# A nanobody against anthranilate phosphoribosyltransferase

The target was anthranilate phosphoribosyltransferase from Betaproteobacteria: MNDKTVKDAFMEVVVNQLETGDPPETKATLERLMAAGHSNSEAMQLIAAVARNEMQAMLSMGRAFDNARYAKLLAKLPQLD

The starting nanobody, numbered sequentially along its chain: QVQLQESGGGLVQAGGSLRLSCAASAAIVRNYVMGWYRQAPGKERAAAAAATTSGAILAADSVKGRFTISRDNAKNTVYLQMNSLKPEDTAVYYCAASGWSPEEGNYWGQGTQVTVSS

A model of the two together, with the target as the first chain:
Amino acid sequence: MNDKTVKDAFMEVVVNQLETGDPPETKATLERLMAAGHSNSEAMQLIAAVARNEMQAMLSMGRAFDNARYAKLLAKLPQLD
Amino acid sequence: QVQLQESGGGLVQAGGSLRLSCAASAAIVRNYVMGWYRQAPGKERAAAAAATTSGAILAADSVKGRFTISRDNAKNTVYLQMNSLKPEDTAVYYCAASGWSPEEGNYWGQGTQVTVSS
Repeated sequence: MNDKTVKDAFMEVVVNQLETGDPPETKATLERLMAAGHSNSEAMQLIAAVARNEMQAMLSMGRAFDNARYAKLLAKLPQLD
Repeated sequence: QVQLQESGGGLVQAGGSLRLSCAASAAIVRNYVMGWYRQAPGKERAAAAAATTSGAILAADSVKGRFTISRDNAKNTVYLQMNSLKPEDTAVYYCAASGWSPEEGNYWGQGTQVTVSS
């Protein structure tokens, strides 16, 4: 499992979220970022980075995935920290 | 409403392998973050591995290269393949499922014991 393969898989996570509408914050965030001037690709990559970071935090901290935190971090994009 | 049931635990010698299964009572594996956690005696529960809805696999450093999570969406089942087992892998292993939104909640299995003898 390499970084490029993991990056591609997290882009697909975002696609799946948009297709299912779950969470609804993903579509709202994508639309907001594009309205602010980001390309679709840039906005998708930002959301994927949040998803990847939150799953890595789940593993590092030994906690269940924090879906409330995920939604809050999406609202802060394009700020990633 | 959603139940997770682990199976496949047991006693194994160091260097051996086990495959754990986690069967879900509803079709959630495709849409949920699935994870395996473990709790050794006297320690806090720690994550071992997680899989995304798209099949990306993340593993804790302590098990990287030895443990692999996979899933079968048709069976609503997640697997943990554990290879090159060590005595320090002895723990109760729990399956967990988390939705991407707070409204979907988090679900945990009852756990399955894995014991690795030296």

All structures and changes in binding described here were predicted, not measured.

## CDR3 and the surface around target F65

The first variant was W100F, in CDR3, where the tryptophan lay against target V13, Q17, P23, A51, F65 and Y70. The complex was predicted to be about as stable as before, so the starting sequence remained the working design. Phenylalanine kept all those partners except A51, suggesting that a smaller hydrophobic ring could serve.

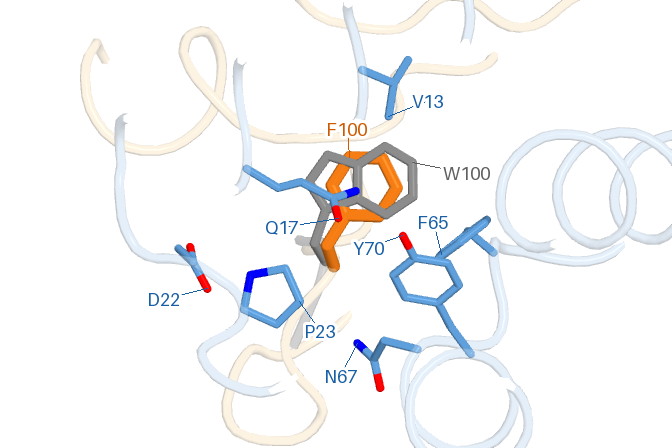
W100F among target V13, Q17, P23, F65 and Y70, with the old side chain gray, the new orange and target residues blue. In every panel, a dashed line is a polar contact in that particular model; the text goes by what most predictions agree on, which may be fewer bonds.

G105P replaced a CDR3 glycine that only grazed target N67. The predicted change in binding was a decrease. The variant could not be placed confidently; proline may have restricted a backbone shape the loop needed.

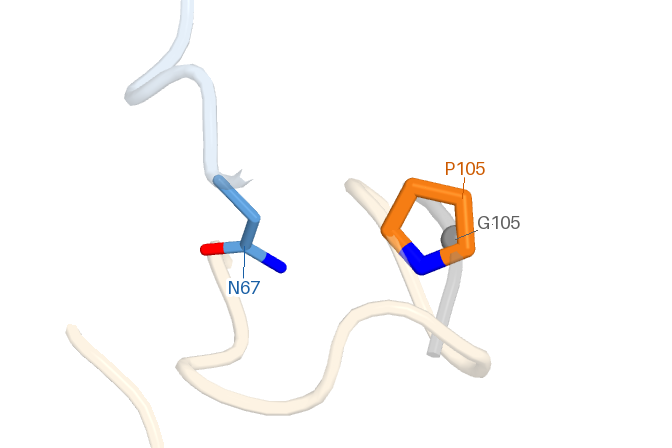
G105P beside target N67.

S98L enlarged a CDR3 serine lying just within reach of target A64 and F65. Relative to the working design, the modelled interaction was far weaker. No reliable pose emerged, though crowding was a plausible cause.

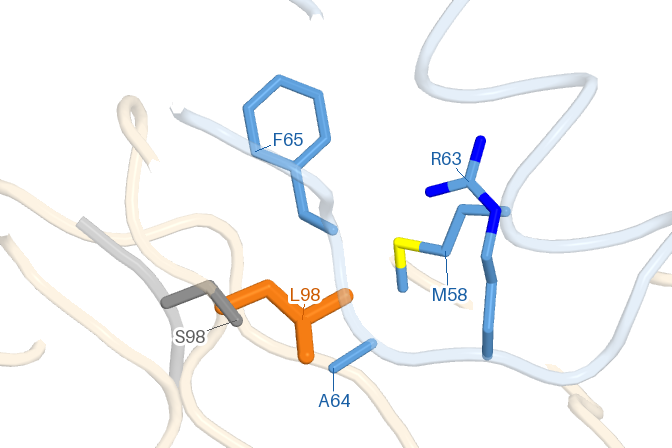
S98L laid onto the earlier design's pose, near target M58, R63, A64 and F65.

P102A removed a CDR3 proline ring resting on target N67 and A68. Introducing it left predicted affinity essentially unchanged. Alanine still touched A68, and binder N106 reached target A64, so the ring appeared dispensable here.

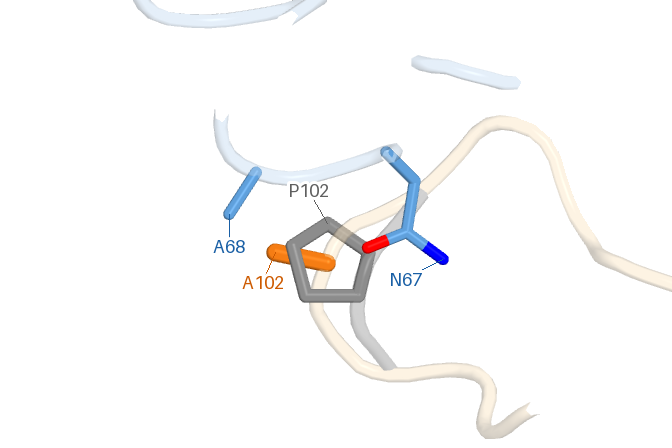
P102A beside target N67 and A68.

## CDR2 and the hydrophobic patch at target L59

L58D put a carboxylate where a CDR2 leucine met target F10, M55 and L59. Computed binding held steady. Aspartate retained only L59, but binder A50 also reached that residue and binder T53 hydrogen-bonded to target N16, perhaps compensating. None of the substitutions so far was kept.

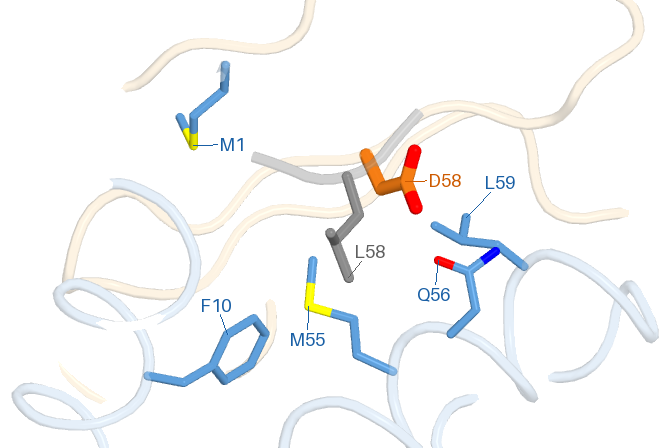
L58D near target F10, M55 and L59.

## CDR3 opposite target D22

E104R reversed the charge of a CDR3 glutamate sitting close to target D22, another acid. With this substitution the complex was predicted to be more stable, and the variant became the working design. Arginine lay against D22 and formed a salt bridge, probably turning a repulsion into an attraction.

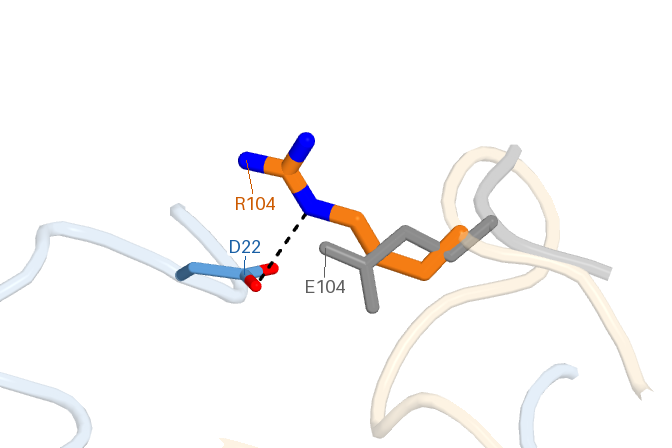
E104R opposite target D22.

## Contacts along CDR2 and CDR3

T53N changed a CDR2 threonine that hydrogen-bonded to target N16. There was no appreciable change in predicted binding, and threonine stayed. Asparagine merely brushed N16, which suggested that the hydrogen bond had contributed little.

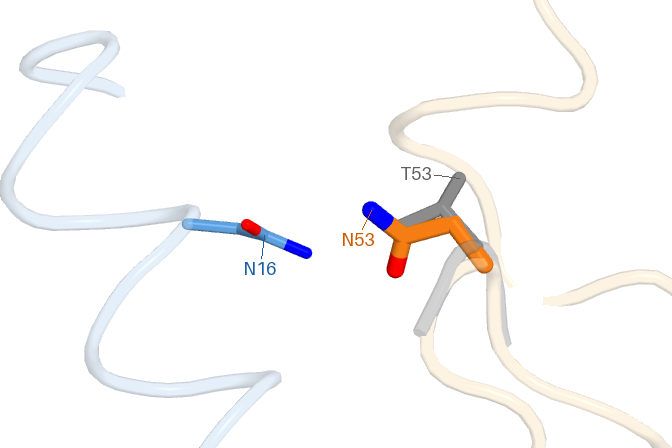
T53N beside target N16.

S98D placed an acid at the CDR3 serine, which now rested on target F65. The interaction was computed to be much weaker than in the working design. The pose was uncertain, but considered alongside leucine, the result suggested limited room, with burial of a charge a possible further cost.

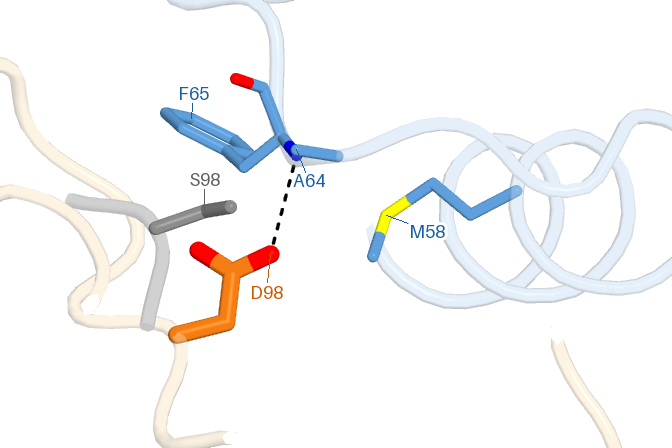
S98D near target M58, A64 and F65.

I57Q exchanged a CDR2 isoleucine touching target M1 for a polar amide. Introducing it increased predicted affinity, and it joined E104R in the working design. Glutamine scarcely reached M1, while binder A47 gained contact with target M58. A polar residue may have suited this peripheral position, although the contacts offered no clear explanation.

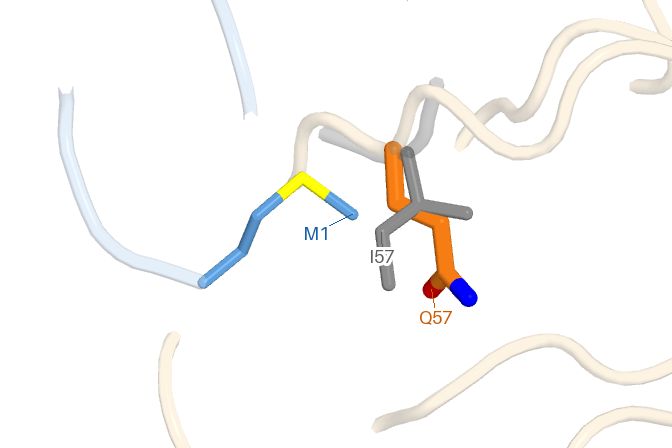
I57Q beside target M1.

G99P constrained a CDR3 glycine whose backbone hydrogen-bonded to target N67. Modelled binding held level, and glycine was retained. The bond survived and binder P102 reached target A71, while binder R104 lost its packing against target D22. The loop apparently accommodated proline without net benefit.

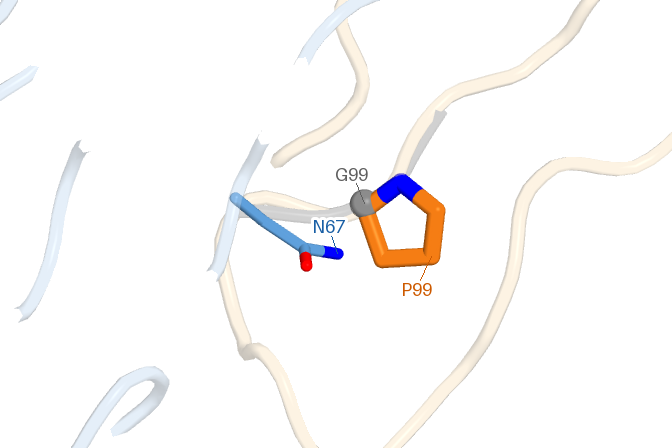
G99P beside target N67.

S54D altered a CDR2 serine that hydrogen-bonded to the backbone of target A9 and touched target E12. The complex was expected to be about as stable as before, so serine stayed. Aspartate instead met target V13 and bonded to target N16, as did binder R30, in what looked like an even trade.

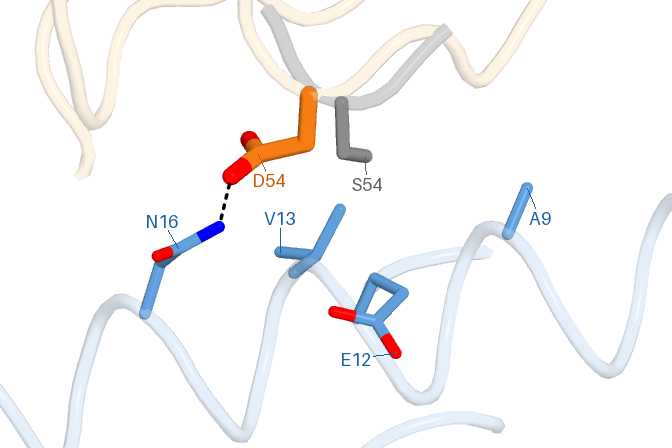
S54D near target A9, E12, V13 and N16.

S54K put the opposite charge at the same site beside target A9 and E12. The predicted change was again negligible, and it was not kept. Lysine touched E12 without forming a salt bridge and lost the A9 bond, so neither charge nor that bond seemed decisive.

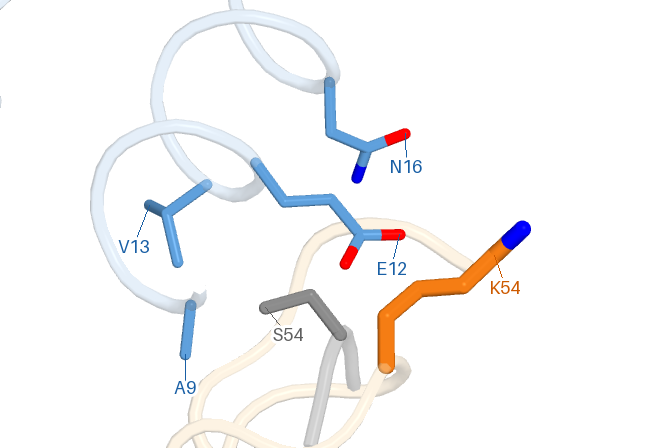
S54K near target A9, E12, V13 and N16.

S98I brought a branched hydrophobic side chain to the serine position against target F65. Compared with the working design, the predicted interaction was far weaker. Isoleucine touched target M58 and F65, but binder V33, A50 and T52 lost contact with target F65, M58 and M55, respectively. Its bulk probably pushed those neighbours away, consistent with the leucine and aspartate results.

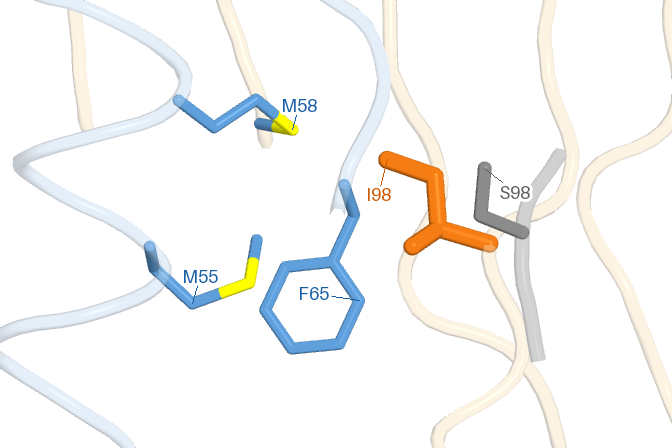
S98I among target M55, M58 and F65.

## CDR2 along the helix from target A9 to N16

A56T enlarged a CDR2 alanine lying against target A9 and F10. It left computed affinity about where it was and was not carried forward. Threonine kept only A9; gains elsewhere, including binder T52 against F10, may have balanced losses around target M58 and F65.

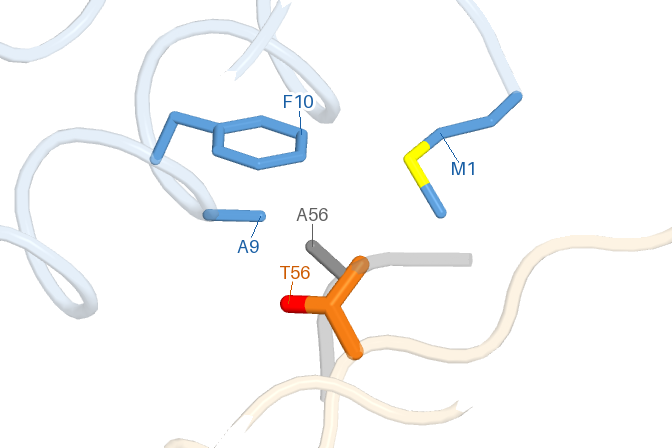
A56T near target M1, A9 and F10.

S54P removed the hydroxyl and restricted the backbone of the serine that contacted target A9 and E12. Predicted binding improved, and the substitution entered the working design. The proline's backbone hydrogen-bonded to target N16. In the framework, binder A48 met target M58 and made a backbone-to-backbone hydrogen bond with target G62, while binder A47 and A50 left M58. Since aspartate and lysine had made little difference, the gain probably came from proline repositioning this stretch of chain.

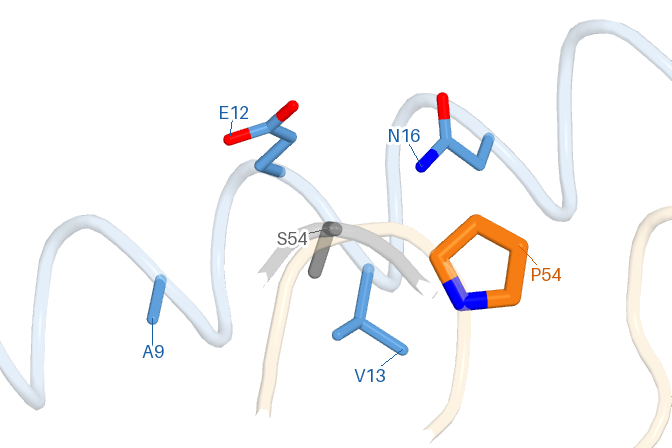
S54P near target A9, E12, V13 and N16.

## The loops around target V13, F65 and N67

W100Y replaced the CDR3 tryptophan, now surrounded by target V13, Q17, P23, A51, M55, F65 and Y70. The complex was predicted to be far less stable. Tyrosine gained target D22 but lost V13, A51 and M55, and the framework bond to target G62 disappeared. Its hydroxyl may have suited this largely hydrophobic pocket poorly, though the tolerated phenylalanine had been tried in an earlier design.

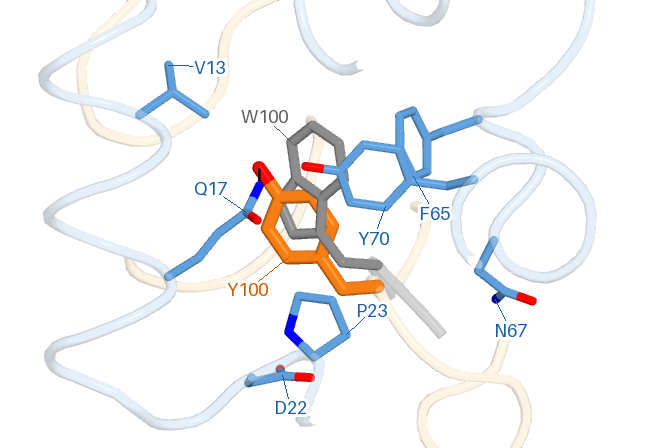
W100Y among target V13, Q17, D22, P23, F65 and Y70.

G99L added a bulky side chain to the glycine whose backbone bonded to target N67. Modelled binding deteriorated against the working design. The bond persisted, but framework contacts shifted, with binder A47 leaving target G62 and binder A48 leaving target M58. Leucine may have disturbed the fit in a way the more compact proline had not.

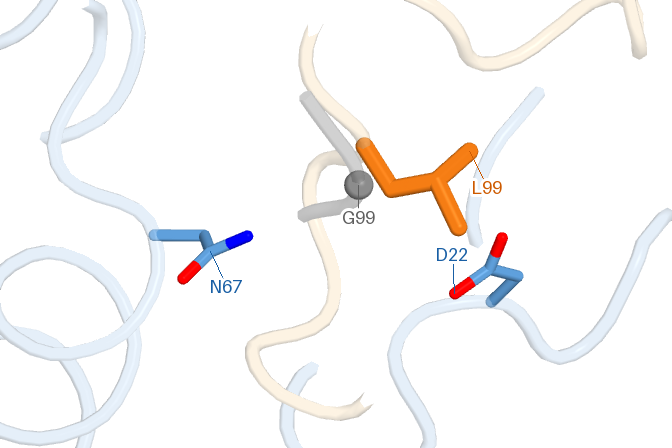
G99L near target D22 and N67.

P102N put a polar amide in place of the proline resting on target N67 and A68. The computed change in binding was a large decrease. Asparagine hardly reached either residue, and the framework lost contacts with target G62. Because alanine had been tolerated earlier, a compact nonpolar side chain may have mattered more than rigidity.

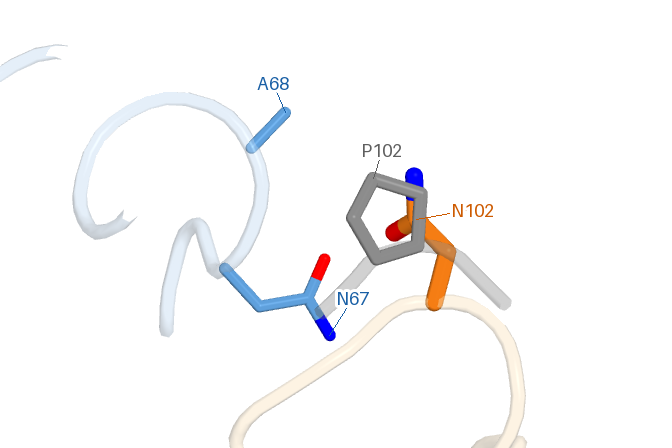
P102N beside target N67 and A68.

T53L enlarged the CDR2 threonine, which by now sat against target V13 and M55. Relative to the working design, the predicted interaction was much weaker. Leucine kept both partners, but framework contacts with target G62 were lost and binder L58 left target Q56. The position had accepted asparagine when it faced target N16; its new setting was probably tighter.

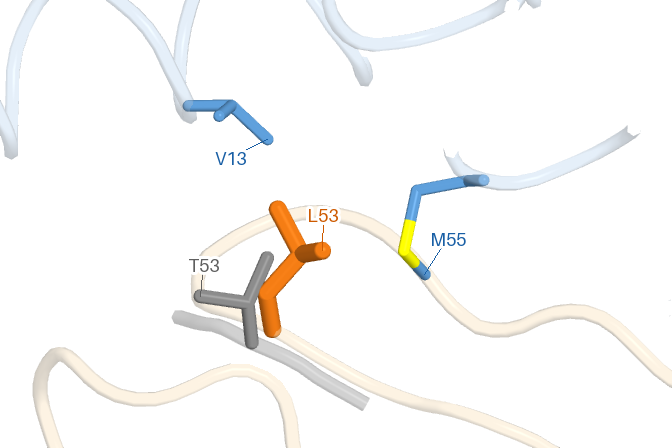
T53L against target V13 and M55.

## The whole interface

The best design carried E104R, I57Q and S54P. It was predicted to bind far better than the starting nanobody, with a confidently modelled interface.

Its sequence: QVQLQESGGGLVQAGGSLRLSCAASAAIVRNYVMGWYRQAPGKERAAAAAATTPGAQLAADSVKGRFTISRDNAKNTVYLQMNSLKPEDTAVYYCAASGWSPERGNYWGQGTQVTVSS

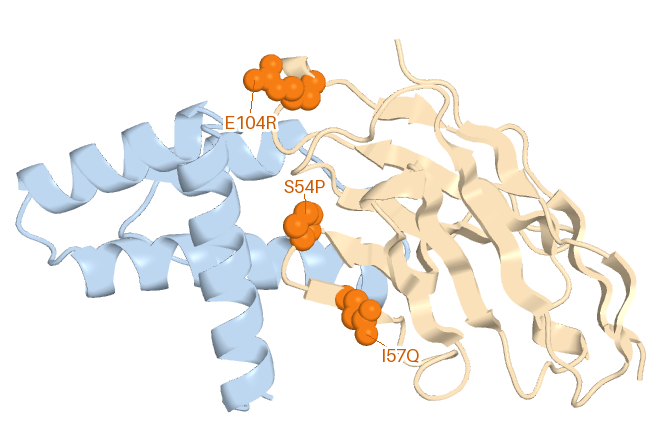
The final complex, with the target pale blue, the binder pale orange and the side chains from S54P, I57Q and E104R as orange spheres.

The predictions favored a hydrophobic aromatic ring at binder position 100, lodged among target V13, P23, F65 and Y70, and a positive side chain at 104 opposite target D22. Nearby, they preferred compact binder residues: serine at 98, glycine or proline at 99, and proline or alanine at 102, with the CDR3 backbone hydrogen-bonding to target N67. In CDR2 they favored proline at 54 and polar glutamine at 57, with a modestly sized threonine at 53. Binder V33, Y37 and A48 covered the patch around target M58, although none was varied directly.

The changes to avoid, by these predictions, were larger side chains at binder position 98, proline at 105 and, in the final design, leucine at 53 or 99, tyrosine at 100 and asparagine at 102. Those last four all cost framework contact with target G62, suggesting that a loop side chain had to suit its own site while leaving the framework seated.